# Mutating an antibody Fv against a Bacteroidota thioredoxin fold domain-containing protein

Target: MILGSLVLSSHCFSQLKEYSFPEIDSLQQVEPRKTVVFIHTSWCTYCSMMNKSVFGDEKIADILNEKYYYVPLDAEGEKNIDFAGKTFKFIPNGMNTGIHELATALGTIDGKLSYPTLVILNEKYEIVFQYGGLLDRESVKEILLN

Starting Fv, numbered sequentially along each chain: VH: QVQLQESGAEVMKPGASVKISCKATGYTFTNNFMEWVKQRPGHGLEWIGEIDPEIGKAYYNEKFKGKATFTADTSSNTAYMQLSSLTSEDSAVYYCARGSDYLLYWGQGTTLTVSS VL: DIELTQSPATLSVTPGDSVSLSCRASQSIDMLLHWYQQKSHESPRLLIKYANTLESGIPSRFSGSGSGTDFTLSINSVETEDFGMYFCQQSSDSTYTFGGGTKLEIK

Computed backbone of the complex, before any changes:
């Protein structure tokens, strides 16, 4: 059984570098970059499609790795997230449901949070781009270059 | 309106090399990937690979590594594909296309005939 | 590589008939499946993206369905301009592949 980063040699496991929000806080101190946040859920079909066709694409990964910090965010993730000097928590809203505070804070567009949502933050953590819905590779490349 | 204009038909001998061009108009050339596709008569379509004109980096279907080489000239908004060590198996129509998950805009095709 | 198998290889119909073309993937590709039409001496033309989304400018008699491994392109009331080749293409991994095609011809 192959474990660890050096033993996965024949596929794209390490193509797109994924960061956590606490890592971004530290990294902004030494290498400021914009942050791309991909807000998703485990059941979202469009999210799965984008993970395969966009974020699993070597060419998009090259752009993101060079120019951005890429952070996937599970909108139904239950772990606390420390970011920008604040702790964000999972907020239950039913018996077995809930939404993470950070997903609401970053991904709400016109009072609604949908999946997937792509968010770009500048180096000061200000939202400079938001879009809810399926994006193809061409659209993502265009967004990342502007 | 997006247009992709390919270079004209080529007749080549085995062992030669050929360079096919694809001039892009109607969009910002560096914002999008350029795809290359092979179609042999009576056969399906084969994706050869693509180039990112922004950084000049090419990505190849493993089947075509060593056969095809992609370049892009951002000053002329033109992508190029060079095919080396030509054989009769390389006789086909070659398309450039503007890429995404799907191929929306296509060149008119360049017919390559390799005959001894 | 992900293999796409199209069937039938040839489908002979009369204008006005409704038809379905099949594309089967060797592994699940979710809805990352796209359909093209190619008429004689022309470049391919995108019809359907993401299994079921009609491209702008394509007649509504074309529709797509399916997810996972089994996909269908349907043409409701075939018109004379619809005869030609039809190809499917997947974008689920970094190496795109096409099906072998279905020829739609007049009976």
């Amino acid at each position: 059984m192959i474990l660890g980063s050096l033993v996965l040699s024949s596929h794209c496991f390490s193509q797109l570098k994924e960061y956590s929000f606490p890592e971004i806080d530290s990294l902004q101190q030494v290498e400021p970059r914009k942050t791309v946040v991909f807000i998703h859920t485990s059941w979202c079909t469009y999210c799965s499609m984008m993970n395969k066709s966009v974020f699993g694409d070597e060419k998009i990964a090259d752009i993101l790795n060079e120019k951005y910090y890429y952070v996937p965010l599970d909108a139904e993730g239950e772990k606390n997230i420390d970011f920008a000097g604040k702790t964000f928590k999972f907020i239950p809203n039913g018996m077995n449901t809930g939404i993470h505070e950070l997903a609401t804070a970053l991904g709400t567009i016109d009072g609604k949070l949908s999946y997937p949502t792509l968010v770009i933050l500048n180096e000061k953590y200000e939202i400079v781009f938001q879009y809810g819905g399926l994006l193809d590779r061409e659209s993502v490349k265009e967004i990342l270059l502007n | 309106q997006v247009q992709l204009q390919e270079s004209g038909a080529e007749v080549m001998k085995p062992g030669a090399s050929v360079k096919i061009s694809c001039k892009a108009t109607g969009y910002t050339f560096t914002n999008n990937f350029m795809e290359w596709v092979k179609q042999r008569p009576g056969h399906g379509l084969e994706w050869i690979g693509e180039i990112d004109p922004e950084i000049g980096k090419a990505y190849y279907n493993e089947k075509f590594k060593g056969k095809a080489t992609f370049t892009a000239d951002t000053s002329s908004n033109t992508a190029y594909m060079q095919l080396s060590s030509l054989t009769s198996e390389d006789s086909a129509v070659y398309y450039c296309a503007r890429g995404s998950d799907y191929l929306l805009y296509w060149g008119q095709g360049t017919t390559l005939t390799v005959s001894s | 590589d992900i293999e796409l198998t199209q069937s039938p290889a040839t489908l002979s119909v009369t204008p006005g008939d409704s038809v379905s073309l099949s594309c089967r993937a060797s592994q699940s590709i979710d809805m990352l499946l796209h359909w093209y039409q190619q008429k004689s001496h022309e470049s391919p033309r995108l019809l359907i993206k993401y299994a079921n989304t009609l491209e702008s400018g394509i007649p509504s008699r074309f529709s797509g369905s399916g997810s996972g491994t089994d996909f269908t392109l349907s043409i409701n009331s075939v018109e004379t301009e619809d005869f030609g080749m039809y190809f499917c293409q997947q974008s689920s991994d970094s190496t795109y592949t096409f099906g072998g095609g279905t020829k739609l011809e007049i009976k």

The structures and binding outcomes here are all predictions, with no measured affinities behind them.

## Heavy phenylalanine 33 to leucine, heavy tyrosine 59 to leucine

Heavy Phe33 (CDR-H1) lies against target Lys59, Ile60, Arg137 and Lys141. Heavy Tyr59 (CDR-H2) touches target Glu58 and Lys59 and hydrogen-bonds to Asp62. Changing both to leucine is computed to be unfavorable, so the starting design remains the parent. The mutant has no reliable binding mode, perhaps because leucine covers less surface than a ring.

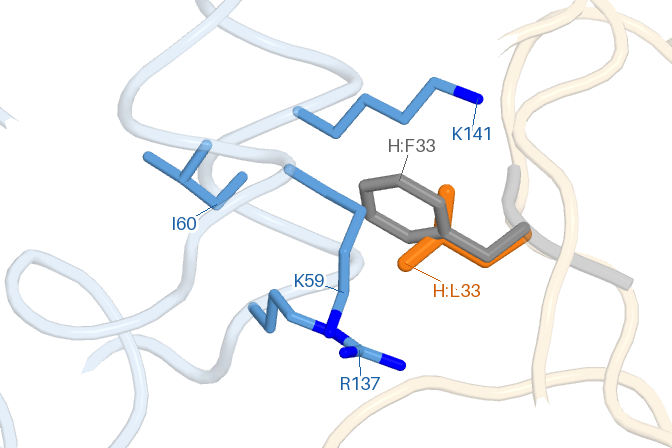
Heavy phenylalanine 33 to leucine, overlaid on the parent's pose, with the old side chain gray, the new one orange, and target Lys59, Ile60, Arg137 and Lys141 blue. Here and below, any dashes link polar atoms that lie close in one sampled model; the discussion ignores those that don't recur across predictions.

## Heavy glutamate 54 to histidine

Heavy Glu54, in CDR-H2, rests on target Leu145. Histidine here is predicted to diminish binding and is not kept. Its placement is uncertain, and the old contact offers no clear explanation.

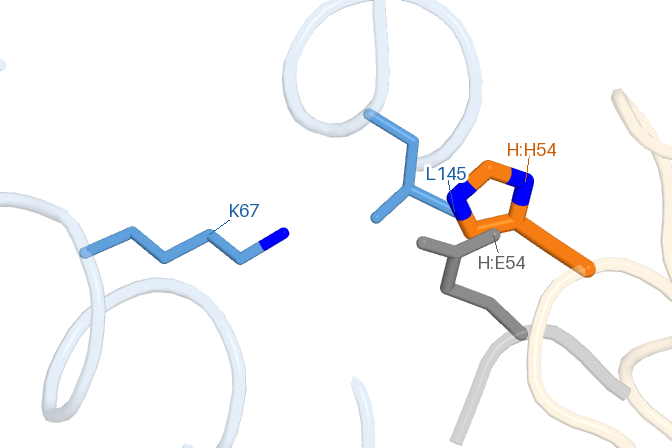
Heavy glutamate 54 to histidine, near target Lys67 and Leu145.

## Heavy asparagine 32 to serine

In CDR-H1, heavy Asn32 touches and hydrogen-bonds to target Glu138, while its backbone bonds to Lys141. Serine is predicted to boost binding greatly, making this mutant the parent.

Ser32 keeps those contacts. In CDR-H3, heavy Ser100 gains a hydrogen bond to the backbone of target Arg137, and heavy Asp101 gains a salt bridge to its side chain. The smaller polar residue may let CDR-H3 settle closer to this helix.

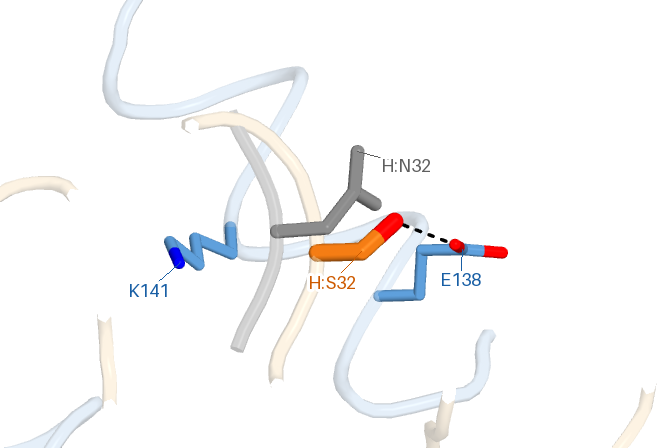
Heavy asparagine 32 to serine, beside target Glu138 and Lys141.

## Heavy isoleucine 55 to proline, light leucine 32 to tyrosine

Heavy Ile55 (CDR-H2) only grazes target Asp62, whereas light Leu32 (CDR-L1) nestles against target Met49, Lys52 and Ser53. The pair of mutations is computed to be strongly unfavorable, and the parent stays. No dependable pose emerges. Proline could distort its loop, or tyrosine could crowd the target helix.

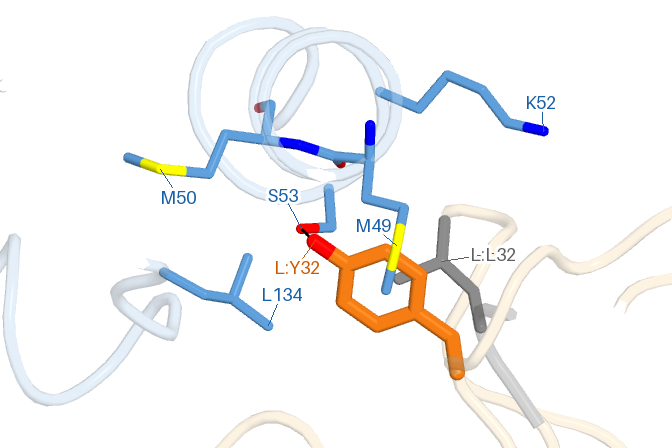
Light leucine 32 to tyrosine, with target Met49, Lys52 and Ser53.

## Heavy arginine 98 to asparagine

At the base of CDR-H3, heavy Arg98 forms a salt bridge with target Glu138. Asparagine is predicted to diminish binding sharply and is dropped.

Short and neutral, Asn98 makes no lasting contact with the target. Heavy Ser100 also stops packing against target Glu138, and heavy Asp101 loses its contacts with Ser53 and Asp136. The arginine probably helps position the whole loop.

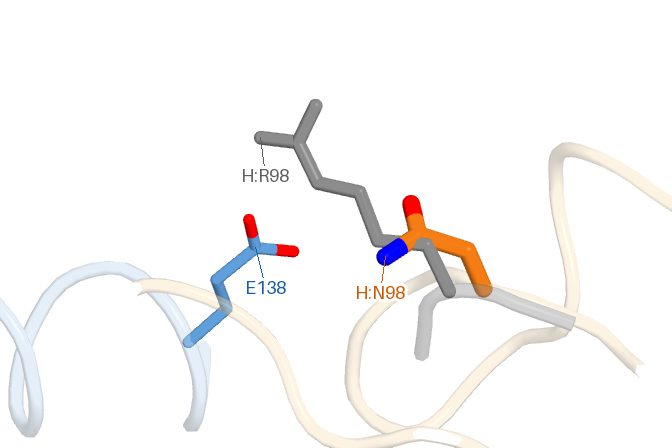
Heavy arginine 98 to asparagine, opposite target Glu138.

## Heavy serine 32 to glycine, heavy aspartate 101 to glutamate

Heavy Ser32 hydrogen-bonds to target Glu138. Heavy Asp101 touches target Asp136, bonds to Ser53 and the Arg137 backbone, and pairs with Arg137's charge. This mutant is computed to be unfavorable, leaving the parent in place.

Gly32 retains only the backbone bond to target Lys141. Glu101 keeps its hydrogen bonds but loses the salt bridge, and heavy Tyr102 no longer packs against target Asp136. Either the missing hydroxyl or the longer acid could be responsible.

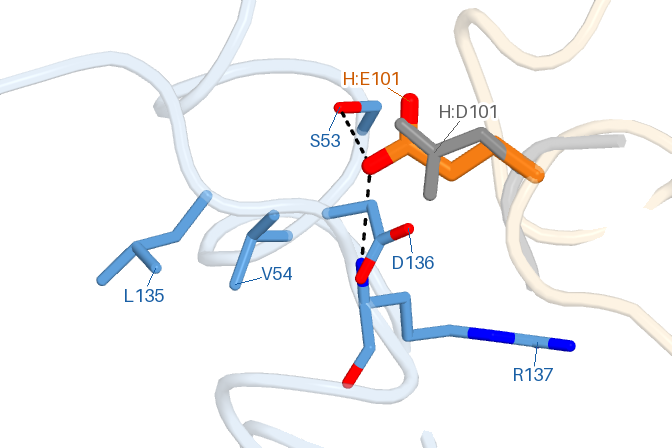
Heavy aspartate 101 to glutamate, among target Ser53, Asp136 and Arg137.

## Heavy serine 100 to glycine, light tyrosine 50 to arginine

Heavy Ser100 hydrogen-bonds to target Asp136 and the backbone of Arg137 and Glu138. Light Tyr50 (CDR-L2) covers target Met49 and Leu134. Together, the mutations are predicted to diminish binding severely, and neither is kept.

The complex cannot be modelled with confidence. Glycine removes a well-connected hydroxyl and arginine brings charge to a hydrophobic patch, both plausible costs.

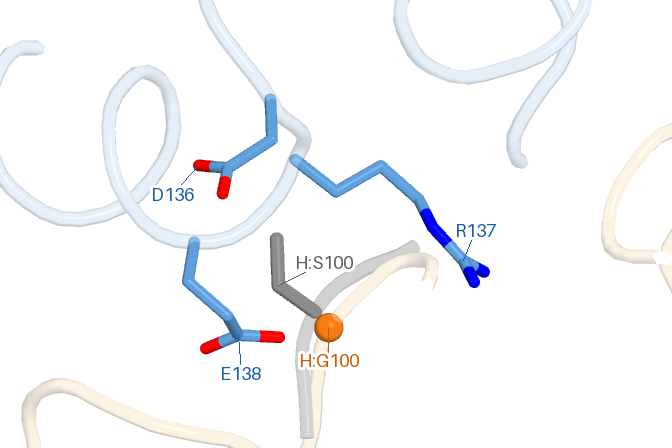
Heavy serine 100 to glycine, by target Asp136, Arg137 and Glu138.

## Heavy serine 32 to glutamate

Heavy Ser32 sits directly against the target's acidic Glu138. Glutamate is computed to be highly unfavorable, so serine stays. The pose is uncertain, but a longer, negative side chain would likely crowd and repel that residue.

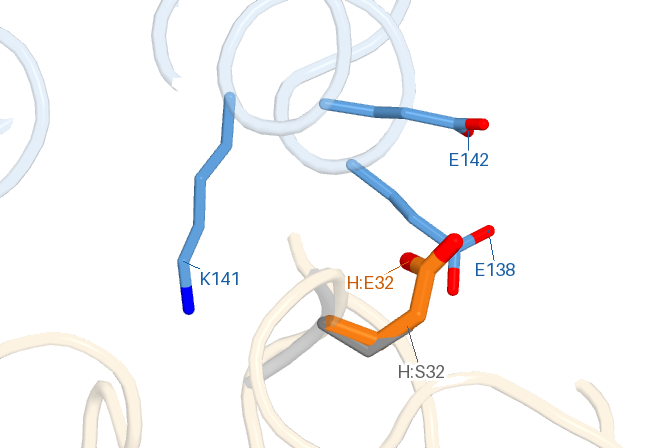
Heavy serine 32 to glutamate, overlaid on the parent's pose near target Glu138, Lys141 and Glu142.

## Light leucine 32 to phenylalanine

Light Leu32 fits against target Met49, Lys52 and Ser53. Phenylalanine is predicted to diminish binding drastically and is discarded. With no trustworthy pose, the reason is a guess: the site may need leucine's shape as well as its hydrophobicity. That would also fit the tyrosine mutant.

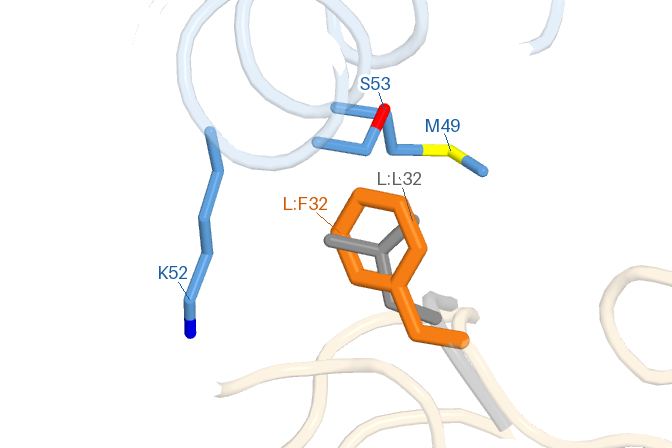
Light leucine 32 to phenylalanine, facing target Met49, Lys52 and Ser53.

## Heavy glutamate 54 to histidine, heavy tyrosine 102 to phenylalanine

Heavy Glu54 contacts target Leu145, and heavy Tyr102 (CDR-H3) touches and hydrogen-bonds to target Asp136. The combination is computed to be favorable and becomes the parent.

His54 still meets target Leu145, and Phe102 stays against Asp136 without the hydrogen bond. These contacts do not explain the gain. Histidine alone was unfavorable, but that was before heavy Ser32 arrived, so neither mutation can take the credit.

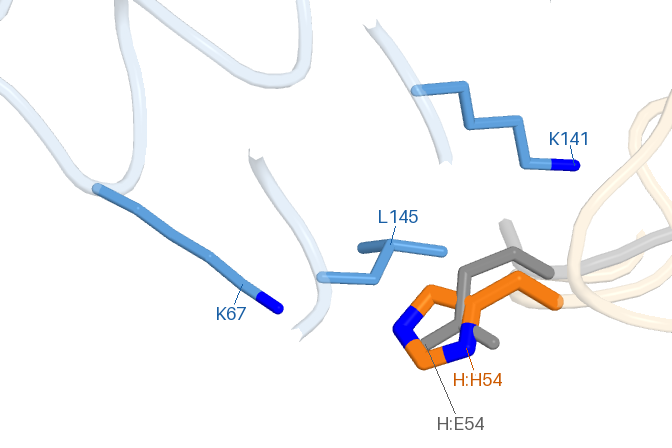
Heavy glutamate 54 to histidine, with target Lys67, Lys141 and Leu145.

## Heavy serine 100 to asparagine, light tyrosine 96 to tryptophan

Heavy Ser100 bonds along target Asp136 to Glu138, while light Tyr96 (CDR-L3) hydrogen-bonds to target Arg137. This mutant is predicted to diminish binding substantially and is set aside.

Trp96 touches target Arg137 without a hydrogen bond. Asn100 and heavy Asp101 both lack the parent's bonds to that residue's backbone NH or carbonyl, and Asp101 leaves target Asp136. Heavy Phe33 also loses target Ile60. Extra bulk at either position may unsettle this close network.

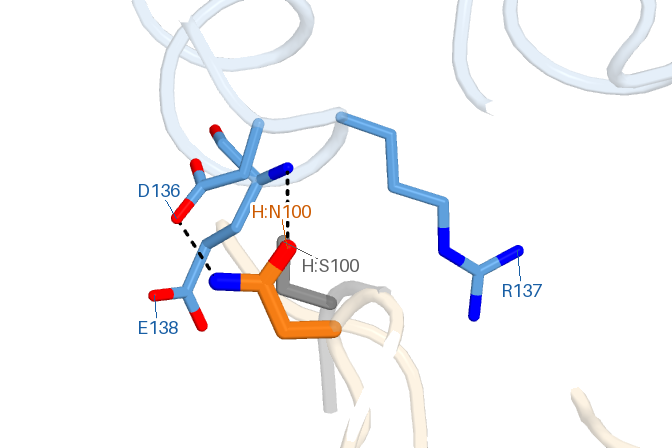
Heavy serine 100 to asparagine, alongside target Asp136, Arg137 and Glu138.

## Heavy phenylalanine 33 to tryptophan, light leucine 32 to isoleucine

Heavy Phe33 contacts target Lys59, Ile60, Arg137 and Lys141, and light Leu32 contacts target Met49, Lys52 and Ser53. The changes are computed to be very unfavorable, and the parent is retained.

Both new residues keep the same partners, and light Ser94 even gains hydrogen bonds to target Asp57 and Lys59. However, heavy Asp101 loses its salt bridge to target Arg137. That may matter, though the contacts only partly explain so large a drop.

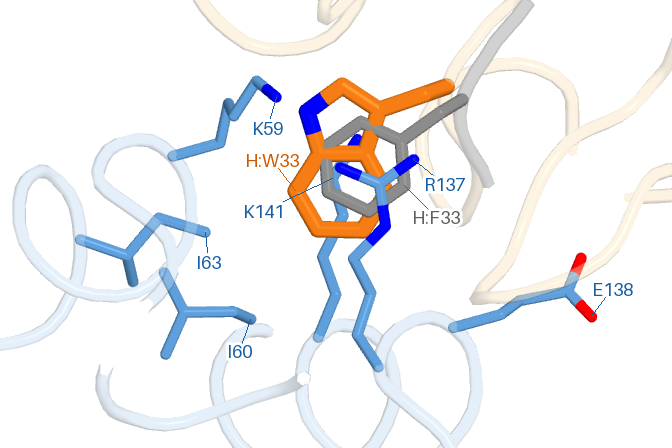
Heavy phenylalanine 33 to tryptophan, amid target Lys59, Ile60, Arg137 and Lys141.

## Heavy arginine 98 to glutamine, light tyrosine 50 to asparagine

Heavy Arg98 pairs with target Glu138, and light Tyr50 lies over target Met49 and Leu134. Swapping in these amides is predicted to diminish binding greatly, so neither goes forward. The binding mode is unresolved. Losing the charge could suffice, as the Asn98 mutant suggests, and losing the ring may add to the cost.

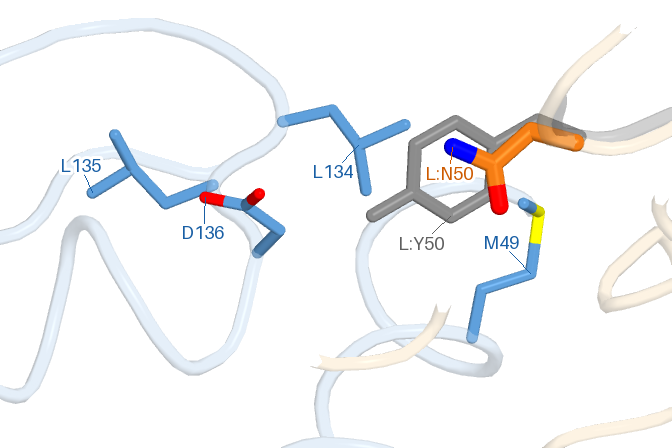
Light tyrosine 50 to asparagine, overlaid on the parent's pose by target Met49 and Leu134.

## Light aspartate 30 to glutamine, light leucine 32 to methionine

Light Asp30 (CDR-L1) bonds to target Ser48, touches Met49 and forms a salt bridge with Lys52. Light Leu32 meets target Met49, Lys52 and Ser53. The mutant is computed to be unfavorable and is not adopted.

Gln30 gives up target Lys52, and Met32 holds only Met49. Light Ser92 picks up hydrogen bonds to Lys52, but heavy Phe33 loses target Ile60, and heavy Asp101 loses Asp136 and the Arg137 backbone. The new bonds apparently cannot offset the lost charge pairing and packing.

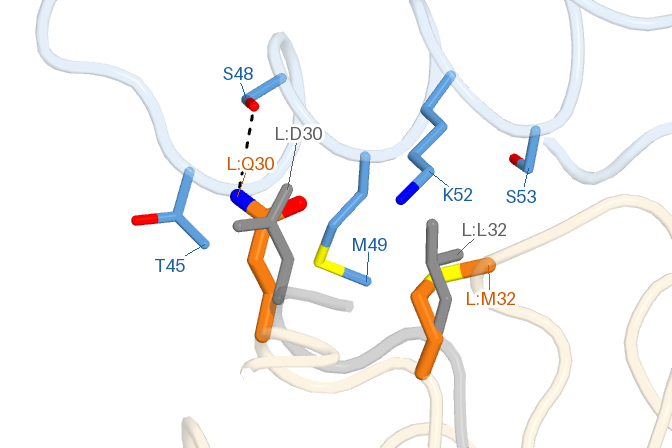
Light aspartate 30 to glutamine and leucine 32 to methionine, against target Ser48, Met49, Lys52 and Ser53.

## Heavy tyrosine 59 to phenylalanine, light serine 28 to alanine

Heavy Tyr59 touches target Glu58 and Lys59 and bonds to Asp62, while light Ser28 (CDR-L1) just brushes target Lys52. Removing both hydroxyls is predicted to boost binding, and this mutant becomes the parent.

Phe59 loses the hydrogen bond and only skims target Glu58 and Lys59, while Ala28 remains marginal. The bond seems dispensable, but the contacts do not reveal the source of the gain.

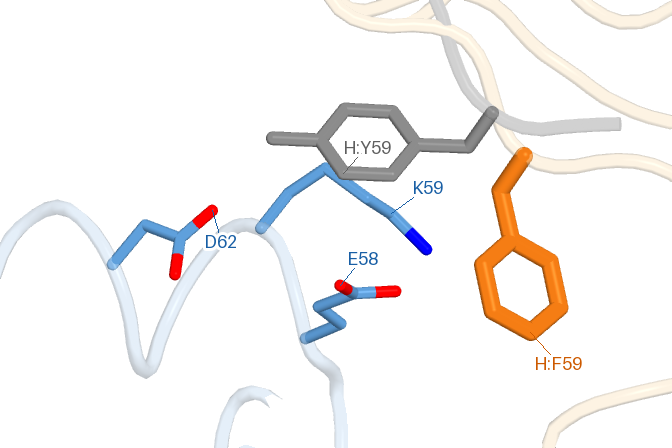
Heavy tyrosine 59 to phenylalanine, near target Glu58, Lys59 and Asp62.

## Light methionine 31 to leucine, light leucine 32 to valine

Light Met31 and Leu32 both lean on target Met49 from CDR-L1, with Leu32 also reaching Lys52 and Ser53. These mutations are computed to be strongly unfavorable, so the parent stands.

Both new residues touch only target Met49, and light Asp30 loses its bond to target Ser48. Valine may be too short to fill leucine's place, though Leu31 could also contribute.

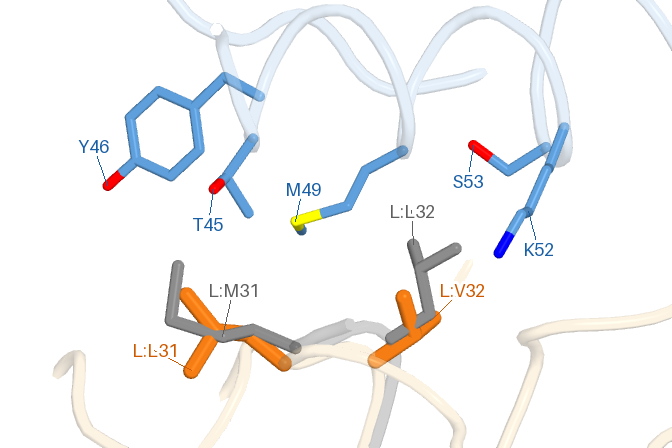
Light methionine 31 to leucine and leucine 32 to valine, with target Met49, Lys52 and Ser53.

## What this target wants from a binder

The best design carries heavy Ser32, His54, Phe59 and Phe102 and light Ala28, and is predicted to bind far better than the start: VH: QVQLQESGAEVMKPGASVKISCKATGYTFTNSFMEWVKQRPGHGLEWIGEIDPHIGKAFYNEKFKGKATFTADTSSNTAYMQLSSLTSEDSAVYYCARGSDFLLYWGQGTTLTVSS VL: DIELTQSPATLSVTPGDSVSLSCRASQAIDMLLHWYQQKSHESPRLLIKYANTLESGIPSRFSGSGSGTDFTLSINSVETEDFGMYFCQQSSDSTYTFGGGTKLEIK

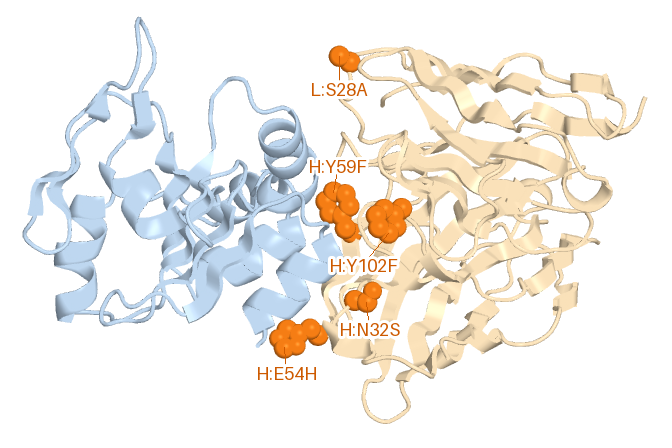
The final complex, with the target pale blue, the Fv pale orange and the mutated side chains as orange spheres.

The predictions favor a close polar fit around target Asp136, Arg137 and Glu138. Heavy Arg98 supplies a long positive side chain, heavy Ser100 a compact hydroxyl, heavy Asp101 a short acid and light Tyr96 a hydrogen bond. Heavy 32 does best as serine, the one gain traced to a single mutation.

Unmutated charges complete this face in the model. Heavy Glu35 and Glu50 pair with target Arg137, heavy Asp52 with target Lys141, and heavy Lys57 with target Glu58 and Asp62.

For packing, the predictions favor phenylalanine at heavy 33, leucine at light 32 and tyrosine at light 50, with light Asp30 pairing with target Lys52. Every mutant that alters these fares worse, although most carry another mutation too. The hydroxyls at heavy 59, heavy 102 and light 28 appear expendable.

The clearest changes to avoid, by these predictions, are an acid at heavy 32, a neutral amide at heavy 98 and an aromatic ring at light 32.